Scientist: The target is gibberellin-regulated protein 7 from Arabidopsis thaliana, with this sequence: TISDAFGSGAVAPAPQSKDGPALEKWCGQKCEGRCKEAGMKDRCLKYCGICCKDCQCVPSGTYGNKHECACYRDKLSSKGTPKCP

The starting design is a 75-residue minibinder: QNKKNKIKAEEADWYLGHAKDLVMEYKEASSKDAAAMAIMQEALEIMAVLYEKYPGISDNKEYKELVKKAEKLLA

Folding the sequences together gives this model.
Amino acid sequence: TISDAFGSGAVAPAPQSKDGPALEKWCGQKCEGRCKEAGMKDRCLKYCGICCKDCQCVPSGTYGNKHECACYRDKLSSKGTPKCP
Amino acid sequence: QNKKNKIKAEEADWYLGHAKDLVMEYKEASSKDAAAMAIMQEALEIMAVLYEKYPGISDNKEYKELVKKAEKLLA
């Protein structure tokens, strides 16, 4: 809507999956914010990126808020642990 | 307090799962070369951060089991 004319230039709406390079860039920006205070940032960025590309969504903040992204919230590793940071 | 503890618990849960994955990668490595040792070292670092920064993690059953597994694999 017109109220977004002055919106933040740091975060664009999630692109559709068919625009892989655009989705990857968007996910990188979202995951950088998500992982900025992570104790193991490289691993956080890796898994956040995988989940973001699959779910096209990353919860707000540096932790919690996973209810915002059910796909992200519910992904499990092969070992049954939560896959997404 | 409750809000902060819940938020810290969720973060700790993810780090614990990540450390478990790393210990398993070390266990499954065909040789315990420098790359495998780096994986275990990262897992131990995560476990140390958890111990220091997340009170109550030492009572977590999964954390205690992971510590024992890592000690056994390094023995």
């Amino acid at each position: 809507t017109i109220s977004d004319a002055f919106g933040s230039g740091a975060v664009a709406p999630a692109p559709q999956s068919k625009d892989g390079p655009a989705l990857e860039k968007w996910c990188g920006q979202k995951c950088e914010g998500r992982c900025k205070e992570a104790g193991m940032k490289d691993r956080c960025l890796k898994y956040c990126g995988i989940c973001c590309k699959d779910c096209q969504c990353v919860p707000s903040g540096t932790y919690g808020n996973k209810h915002e992204c059910a796909c992200y919230r519910d992904k499990l590793s092969s070992k049954g642990t939560p896959k997404c940071p | 307090q409750n809000k902060k503890n819940k938020i810290k618990a969720e973060e700790a849960d993810w780090y614990l799962g990540h450390a478990k994955d790393l210990v398993m990668e070390y266990k499954e490595a065909s040789s315990k070369d420098a790359a495998a040792m780096a994986i275990m070292q990262e897992a131990l670092e995560i476990m140390a951060v958890l111990y220091e920064k997340y009170p109550g993690i030492s009572d977590n059953k999964e954390y205690k089991e992971l510590v024992k597994k890592a000690e056994k694999l390094l023995a």

What does the site look like?

Colleague: The target's helices contribute residues including Arg43, Cys44 and Tyr47. Its loops supply Glu37 to Met40, Thr62 to Gly64, and much of the stretch from Ser77 to Pro85. Every structure and effect on binding here is computed, not measured.

Scientist: Call the best design so far the template. Trial 1 puts p.Asp21Gln in the binder's first helix, trading an acid for a longer, neutral amide. Is predicted binding up, down or flat?

Colleague: Flat. Neither design has a reliable placement on the target, so there are no contacts to compare. The start remains the template.

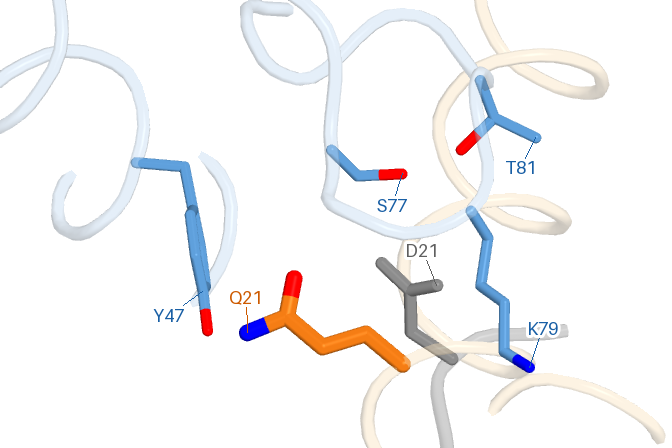
The binder's p.Asp21Gln edit, old side chain gray and new one orange, with target residues Tyr47, Ser77, Lys79 and Thr81 in blue. Each close-up shows one of several predicted models, with close polar atoms joined by dashes; the discussion ignores those that don't recur across predictions.

Scientist: Trial 2, p.Glu11Ile/p.Glu25Asp, makes one first-helix acid hydrophobic and shortens another. Neither has assignable contacts. Does the variant retain, exceed or fall short of the template's predicted binding?

Colleague: It retains the same poor level. The binder still finds no definite position, and the edits are dropped.

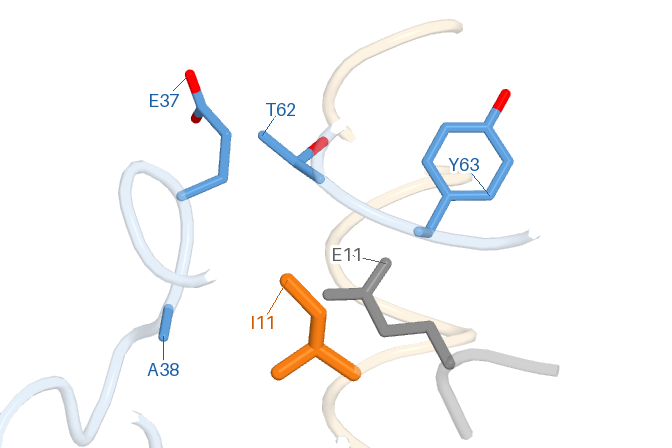
The p.Glu11Ile edit with target residues Glu37, Ala38, Thr62 and Tyr63.

Scientist: Trial 3, p.Tyr15Glu/p.Ile39Ala, swaps a ring for an acid in the first helix and trims a side chain in the second. I need predicted binding at least as good as the template's. Does this clear that bar?

Colleague: Yes, and surpasses it, becoming the template. The binder's Glu15 lies against the target's Met40 and Arg43, forming a salt bridge with the arginine, while Ala39 makes no consistent contact. The charge pairing plausibly helps, but this trial cannot separate the edits.

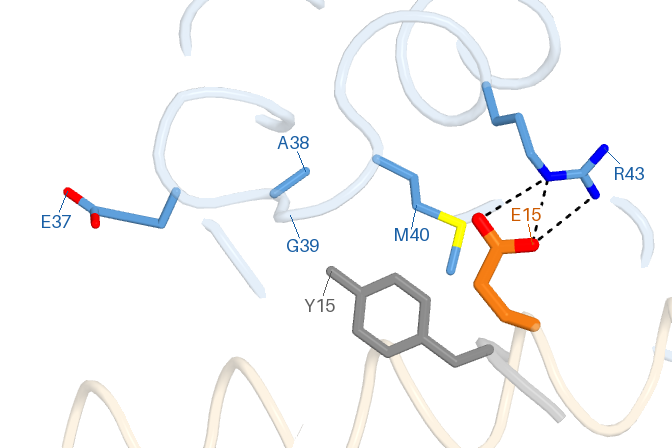
The p.Tyr15Glu edit with target residues Glu37 to Met40 and Arg43.

Scientist: Trial 4 is p.Ile7Met/p.Leu50Tyr/p.Lys53Thr. The old residues respectively touch the target's Tyr63, touch its Met40 and hydrogen-bond to its Gly39 backbone. Which way does modelled binding move?

Colleague: Down, and the binder loses its definite placement. A bulkier residue at 50 or a shorter reach at 53 could be responsible, but three contacts are disturbed at once.

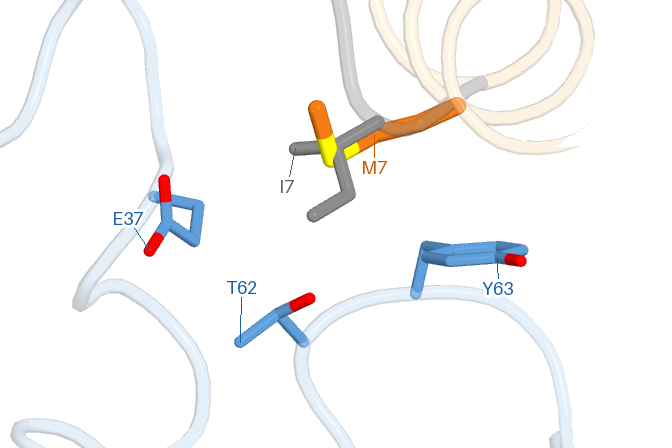
The p.Ile7Met edit with target residues Glu37, Thr62 and Tyr63.

Scientist: Trial 5, p.Ile46Tyr/p.Leu50Gln, alters the second helix, where Ile46 rests against the target's Arg43 and Leu50 against its Met40. How does predicted binding compare with the template's?

Colleague: It falls short, with no dependable arrangement of the complex. This face may prefer compact aliphatic side chains to a large ring or a polar amide.

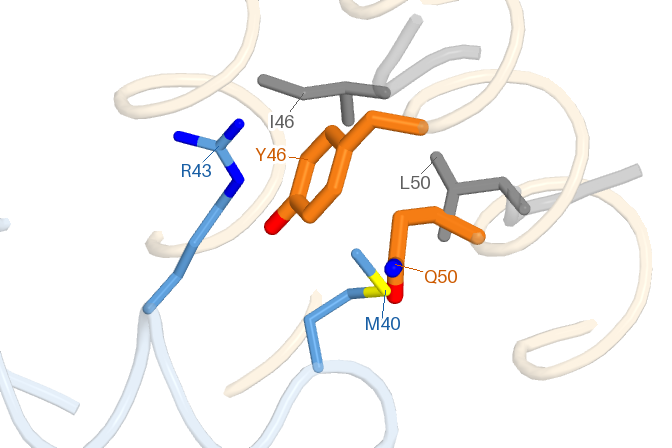
The p.Ile46Tyr/p.Leu50Gln edits with target residues Met40 and Arg43.

Scientist: Trial 6 is p.Glu10His/p.Asp21Gln/p.Val49Leu. What do the old residues touch, and is the variant expected to at least match the template?

Colleague: Glu10 meets the target's Tyr63 and hydrogen-bonds to its Gly64 backbone. Asp21 hydrogen-bonds to the target's Ser77 and touches Lys79, and Val49 sits against its Met40. And no, the variant falls short, with its placement uncertain. Losing the acids' hydrogen bonds might matter, though no single edit can be blamed.

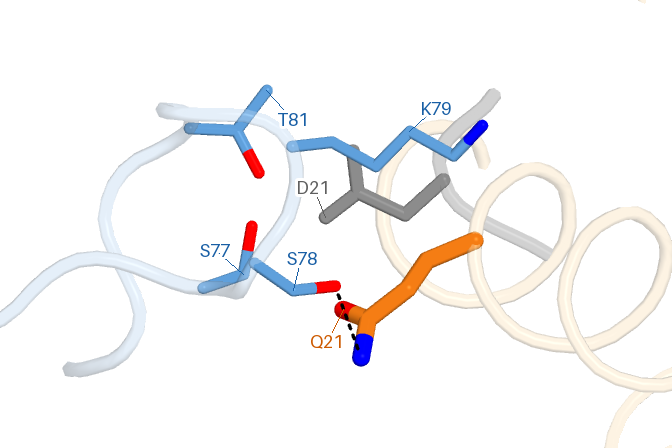
The p.Asp21Gln edit with target residues Ser77, Ser78, Lys79 and Thr81.

Scientist: Trial 7 is p.Lys6Phe/p.Glu15Tyr/p.His18Gln, all in the first helix. Lys6 touches the target's Tyr63, Glu15 its Met40 and Arg43, and His18 its Tyr47. Up, down or flat in the prediction?

Colleague: Up by a wide margin, and all three edits enter the template. Gln18 touches Tyr47 and Arg43 and hydrogen-bonds to the arginine. Tyr15 gives up the salt bridge but lies against Met40 and bonds to its backbone, while Phe6 has no lasting contact. Glutamine's flexible amide may suit Arg43, although its contribution is not isolated.

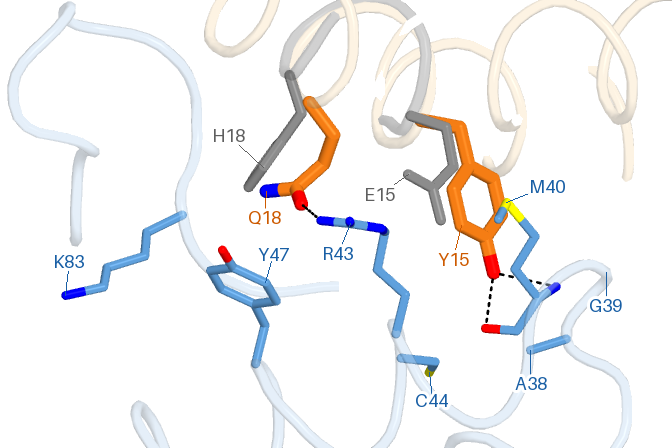
The p.Glu15Tyr/p.His18Gln edits with target residues including Met40, Arg43 and Tyr47.

Scientist: Trial 8 is p.Tyr15Glu alone, replacing that tyrosine beside Met40. Does it retain, exceed or fall short of the template's modelled binding?

Colleague: It exceeds it and becomes the template, so the previous gain apparently came despite the tyrosine. Glu15 touches Met40, and the binder's Lys53 gains a hydrogen bond to the target's Glu37 backbone. Meanwhile the binder's Trp14 loses the target's Pro82, and Gln18 loses Tyr47. Glu15's salt bridge does not return, so the contacts do not readily explain the gain.

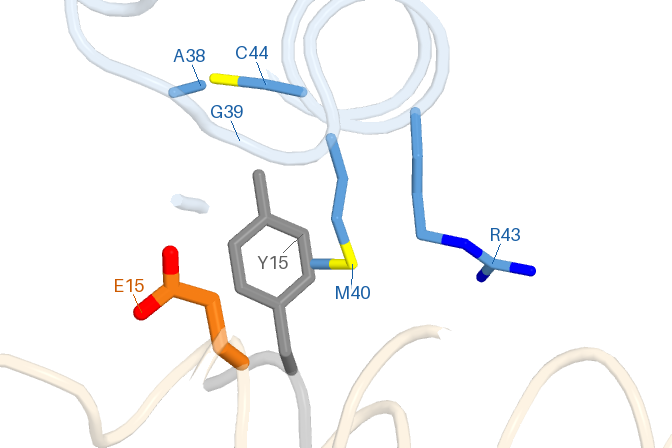
The p.Tyr15Glu edit with target residues Ala38 to Met40, Arg43 and Cys44.

Scientist: Trial 9 is p.Trp14Tyr/p.Gly17Ala. Trp14, in the first helix, touches the target's Met40, Arg43, Cys44, Tyr47 and Lys83 to Pro85, and hydrogen-bonds to the Lys83 backbone. Gly17 just grazes the target's Thr81. Is predicted binding at least as good as the template's?

Colleague: No, it falls far short, and no trustworthy placement remains. Tyrosine probably cannot reproduce the indole's broad surface and hydrogen-bond geometry, though the added methyl at 17 may also cost something.

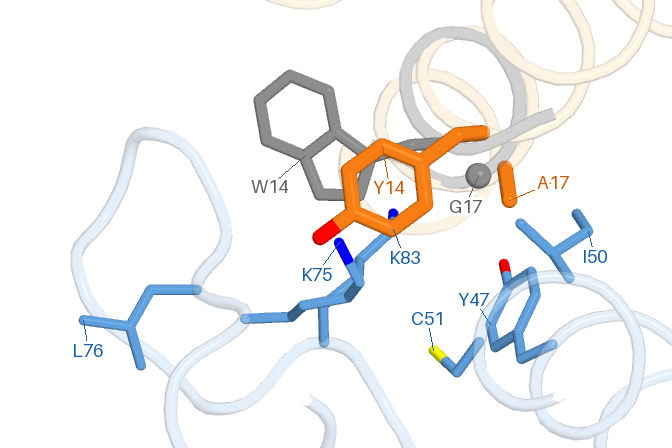
The p.Trp14Tyr/p.Gly17Ala edits, the old binder overlaid on the new pose, with target residues including Tyr47, Ile50 and Lys83.

Scientist: Trial 10, p.Trp14Asn/p.Gly17Thr, puts small polar residues at those same positions. Where does computed binding go?

Colleague: Sharply down, again without a settled position. Asparagine can donate a hydrogen bond but is likely too small to span the target's helix and terminal loop. Threonine's share of the loss is unknown.

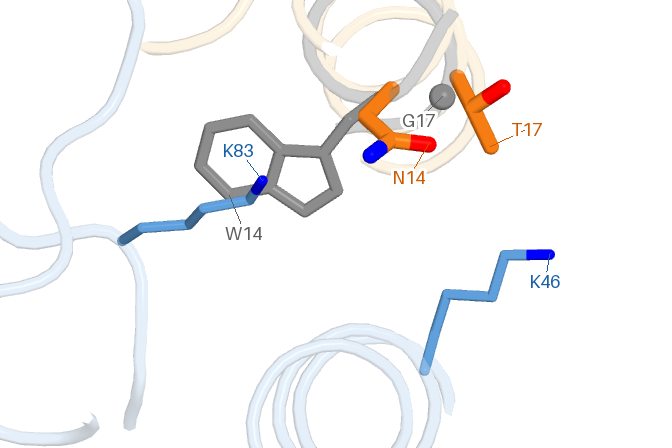
The p.Trp14Asn/p.Gly17Thr edits, the old binder overlaid on the new pose, with target residues Lys46 and Lys83.

Scientist: Trial 11 is p.Trp14Tyr/p.Asp21Thr/p.Glu42Trp. Besides Trp14's contacts, it involves Asp21's hydrogen bonds to the target's Ser77 and Thr81, and a salt bridge from second-helix Glu42 to its Arg43. Is the template's predicted binding retained, exceeded or missed?

Colleague: Missed by a long way, with no reliable contacts to read. Changing the large ring and removing two acids beside a positively charged surface could each contribute.

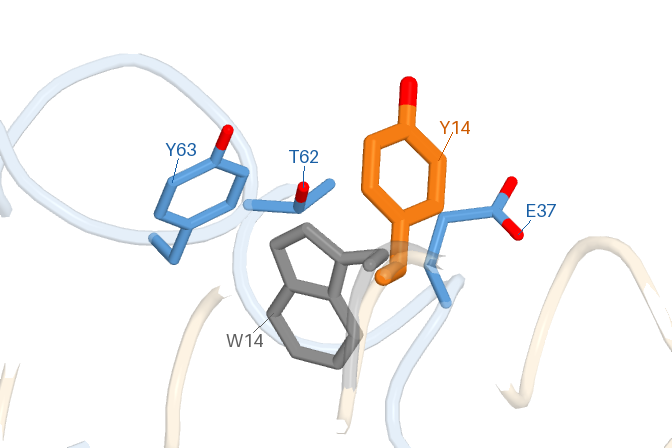
The p.Trp14Tyr edit, the old binder overlaid on the new pose, with target residues Glu37, Thr62 and Tyr63.

Scientist: Trial 12 is p.Asp13Leu/p.Gly17Thr/p.Glu42Asp. Asp13 and Gly17 only brush the target's Pro82 and Thr81 respectively, and Glu42 pairs with Arg43. Does the prediction clear the template's bar?

Colleague: No, it falls far short. Leu13 makes no consistent contact, Thr17 rests against Thr81, and Asp42 keeps the salt bridge. Among other shifts, Trp14's hydrogen bond moves from the backbone of Lys83 to that of Pro82, and the binder's Ile7 replaces its Glu11 against Tyr63. Bulk at 17 may nudge the binder along the terminal loop, but the contacts hardly explain so large a loss.

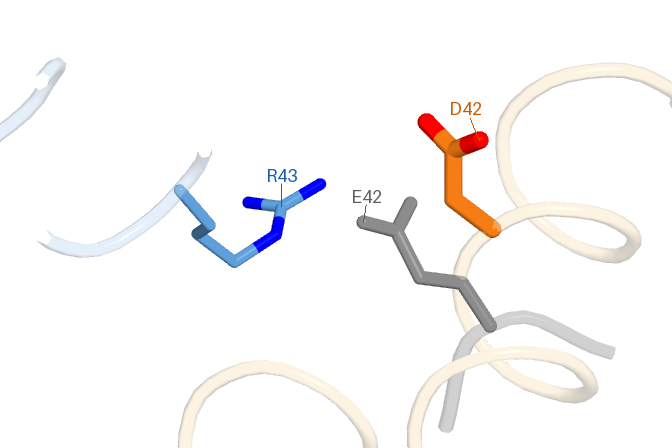
The p.Glu42Asp edit with target residue Arg43.

Scientist: Trial 13 is p.Trp14Ile/p.Glu25Asp/p.Glu42Ser. Trp14 and Glu42 have the template contacts described already, and Glu25 skims the target's Lys79. Is expected binding up, down or flat?

Colleague: Far down, and the binder cannot be placed with confidence. Isoleucine lacks the flat ring and its hydrogen-bond donor, and serine cannot form a salt bridge. Either could explain it.

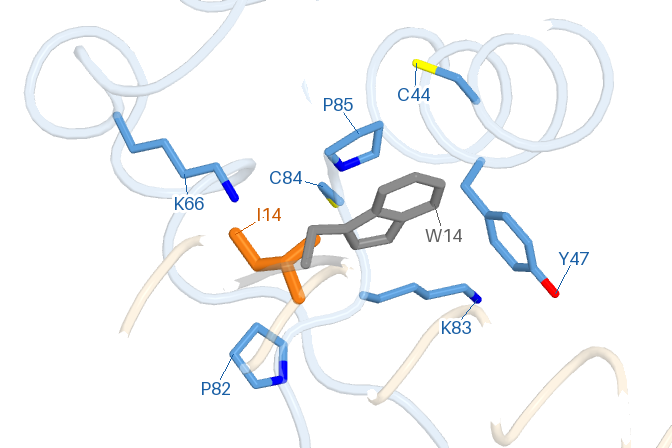
The p.Trp14Ile edit with target residues Cys44, Tyr47, Lys66 and Pro82 to Pro85.

Scientist: Trial 14 is p.Lys3Asn/p.Glu11Met/p.Glu42Asp. Lys3 sits in a loop without a regular partner, Glu11 touches the target's Tyr63, and Glu42 pairs with its Arg43. How does modelled binding stand against the template's?

Colleague: It exceeds it, and all three edits carry forward. Met11 nestles against the target's Ala38, Cys44 and Pro85, Asp42 keeps the salt bridge, and Asn3 has no regular partner either. Trp14 regains Pro82, including a backbone hydrogen bond, and Glu15 adds one to the Gly39 backbone. A flexible hydrophobic side chain on that nonpolar patch is a likely reason, though it is not tried alone.

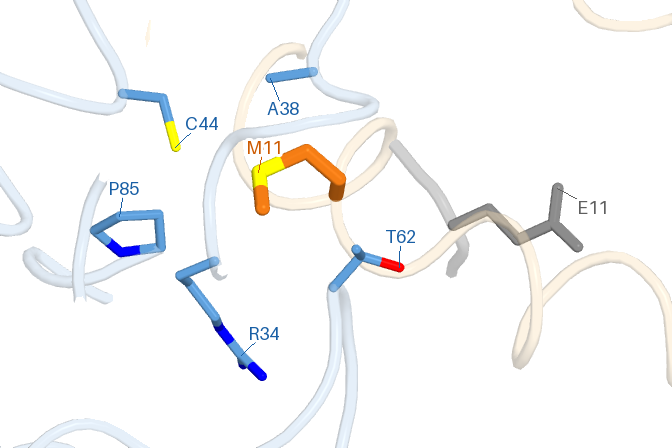
The p.Glu11Met edit, the old binder overlaid on the new pose, with target residues including Ala38, Cys44 and Pro85.

Scientist: Trial 15 is p.Phe6Leu/p.Met11Glu/p.Glu15Tyr. Phe6 has no stable contact, Met11 covers that patch, and Glu15 bonds to the target's Gly39 and Met40 backbones. Is it predicted to do at least as well as the template?

Colleague: No, it falls short. Glu11 leaves the patch and bonds to the Gly39 backbone, Tyr15 keeps the Met40 bond and touches Arg43, and Leu6 has no stable contact. The binder's Lys4 and Lys8 gain polar contacts with the target's Glu37, but Trp14 loses packing against Lys83, and Gln18 against Arg43. The new polar contacts apparently do not repay the lost packing, and Tyr15 is already the poorer choice in trial 8.

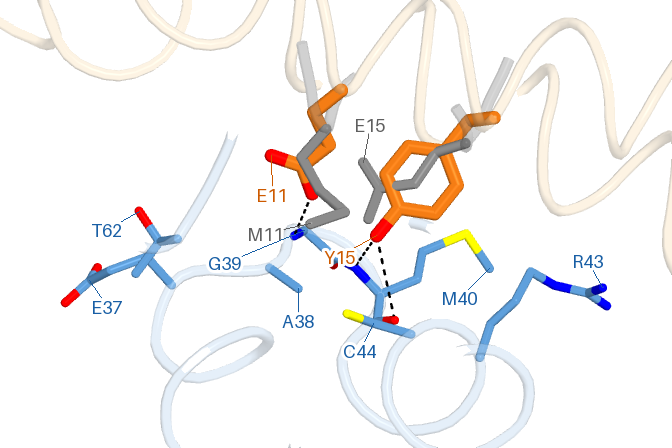
The p.Met11Glu/p.Glu15Tyr edits with target residues including Glu37 to Met40, Arg43 and Cys44.

Scientist: Which design is best overall?

Colleague: The one from trial 14: QNNKNFIKAEMADWELGQAKDLVMEYKEASSKDAAAMAAMQDALEIMAVLYEKYPGISDNKEYKELVKKAEKLLA

It carries p.Lys3Asn/p.Lys6Phe/p.Glu11Met/p.Tyr15Glu/p.His18Gln/p.Ile39Ala/p.Glu42Asp. Its predicted binding is far better than the start's, with moderate confidence in the interface.

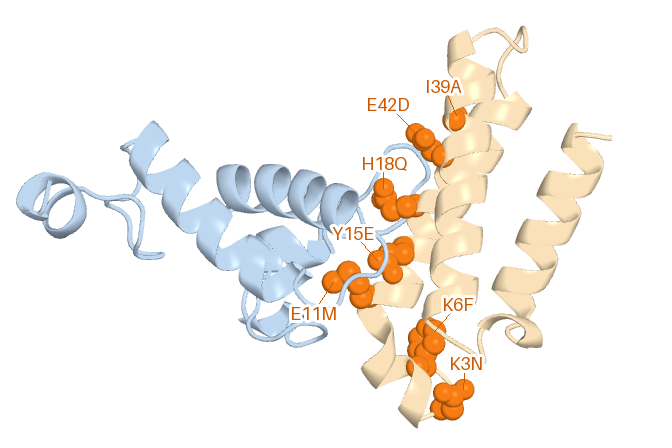
The whole final complex, target pale blue and binder pale orange, with side chains that differ from the start as orange spheres.

Scientist: So what does this target want from a binder?

Colleague: The predictions favor a first helix centred on Trp14, spanning the target's Arg43, Cys44, Tyr47 and terminal loop. Around it they favor hydrophobic methionine at 11, glutamate at 15 for the Gly39 and Met40 backbones, and glutamine at 18 for Arg43. Binder acids line the edges: Glu10 at the target's Gly64, Asp21 at Ser77 and Thr81, Glu28 at Lys79, and either acid at 42 for Arg43. On the second helix, aliphatic Ile46 and Val49 cover the target's Met40, while Lys53 reaches its Glu37 backbone.

They disfavor variants that replace Trp14, enlarge Gly17, remove the acid at 42, or put tyrosine at 46 or a polar residue at 50. Those lessons come from combined edits, and only the preference for glutamate over tyrosine at 15 is isolated.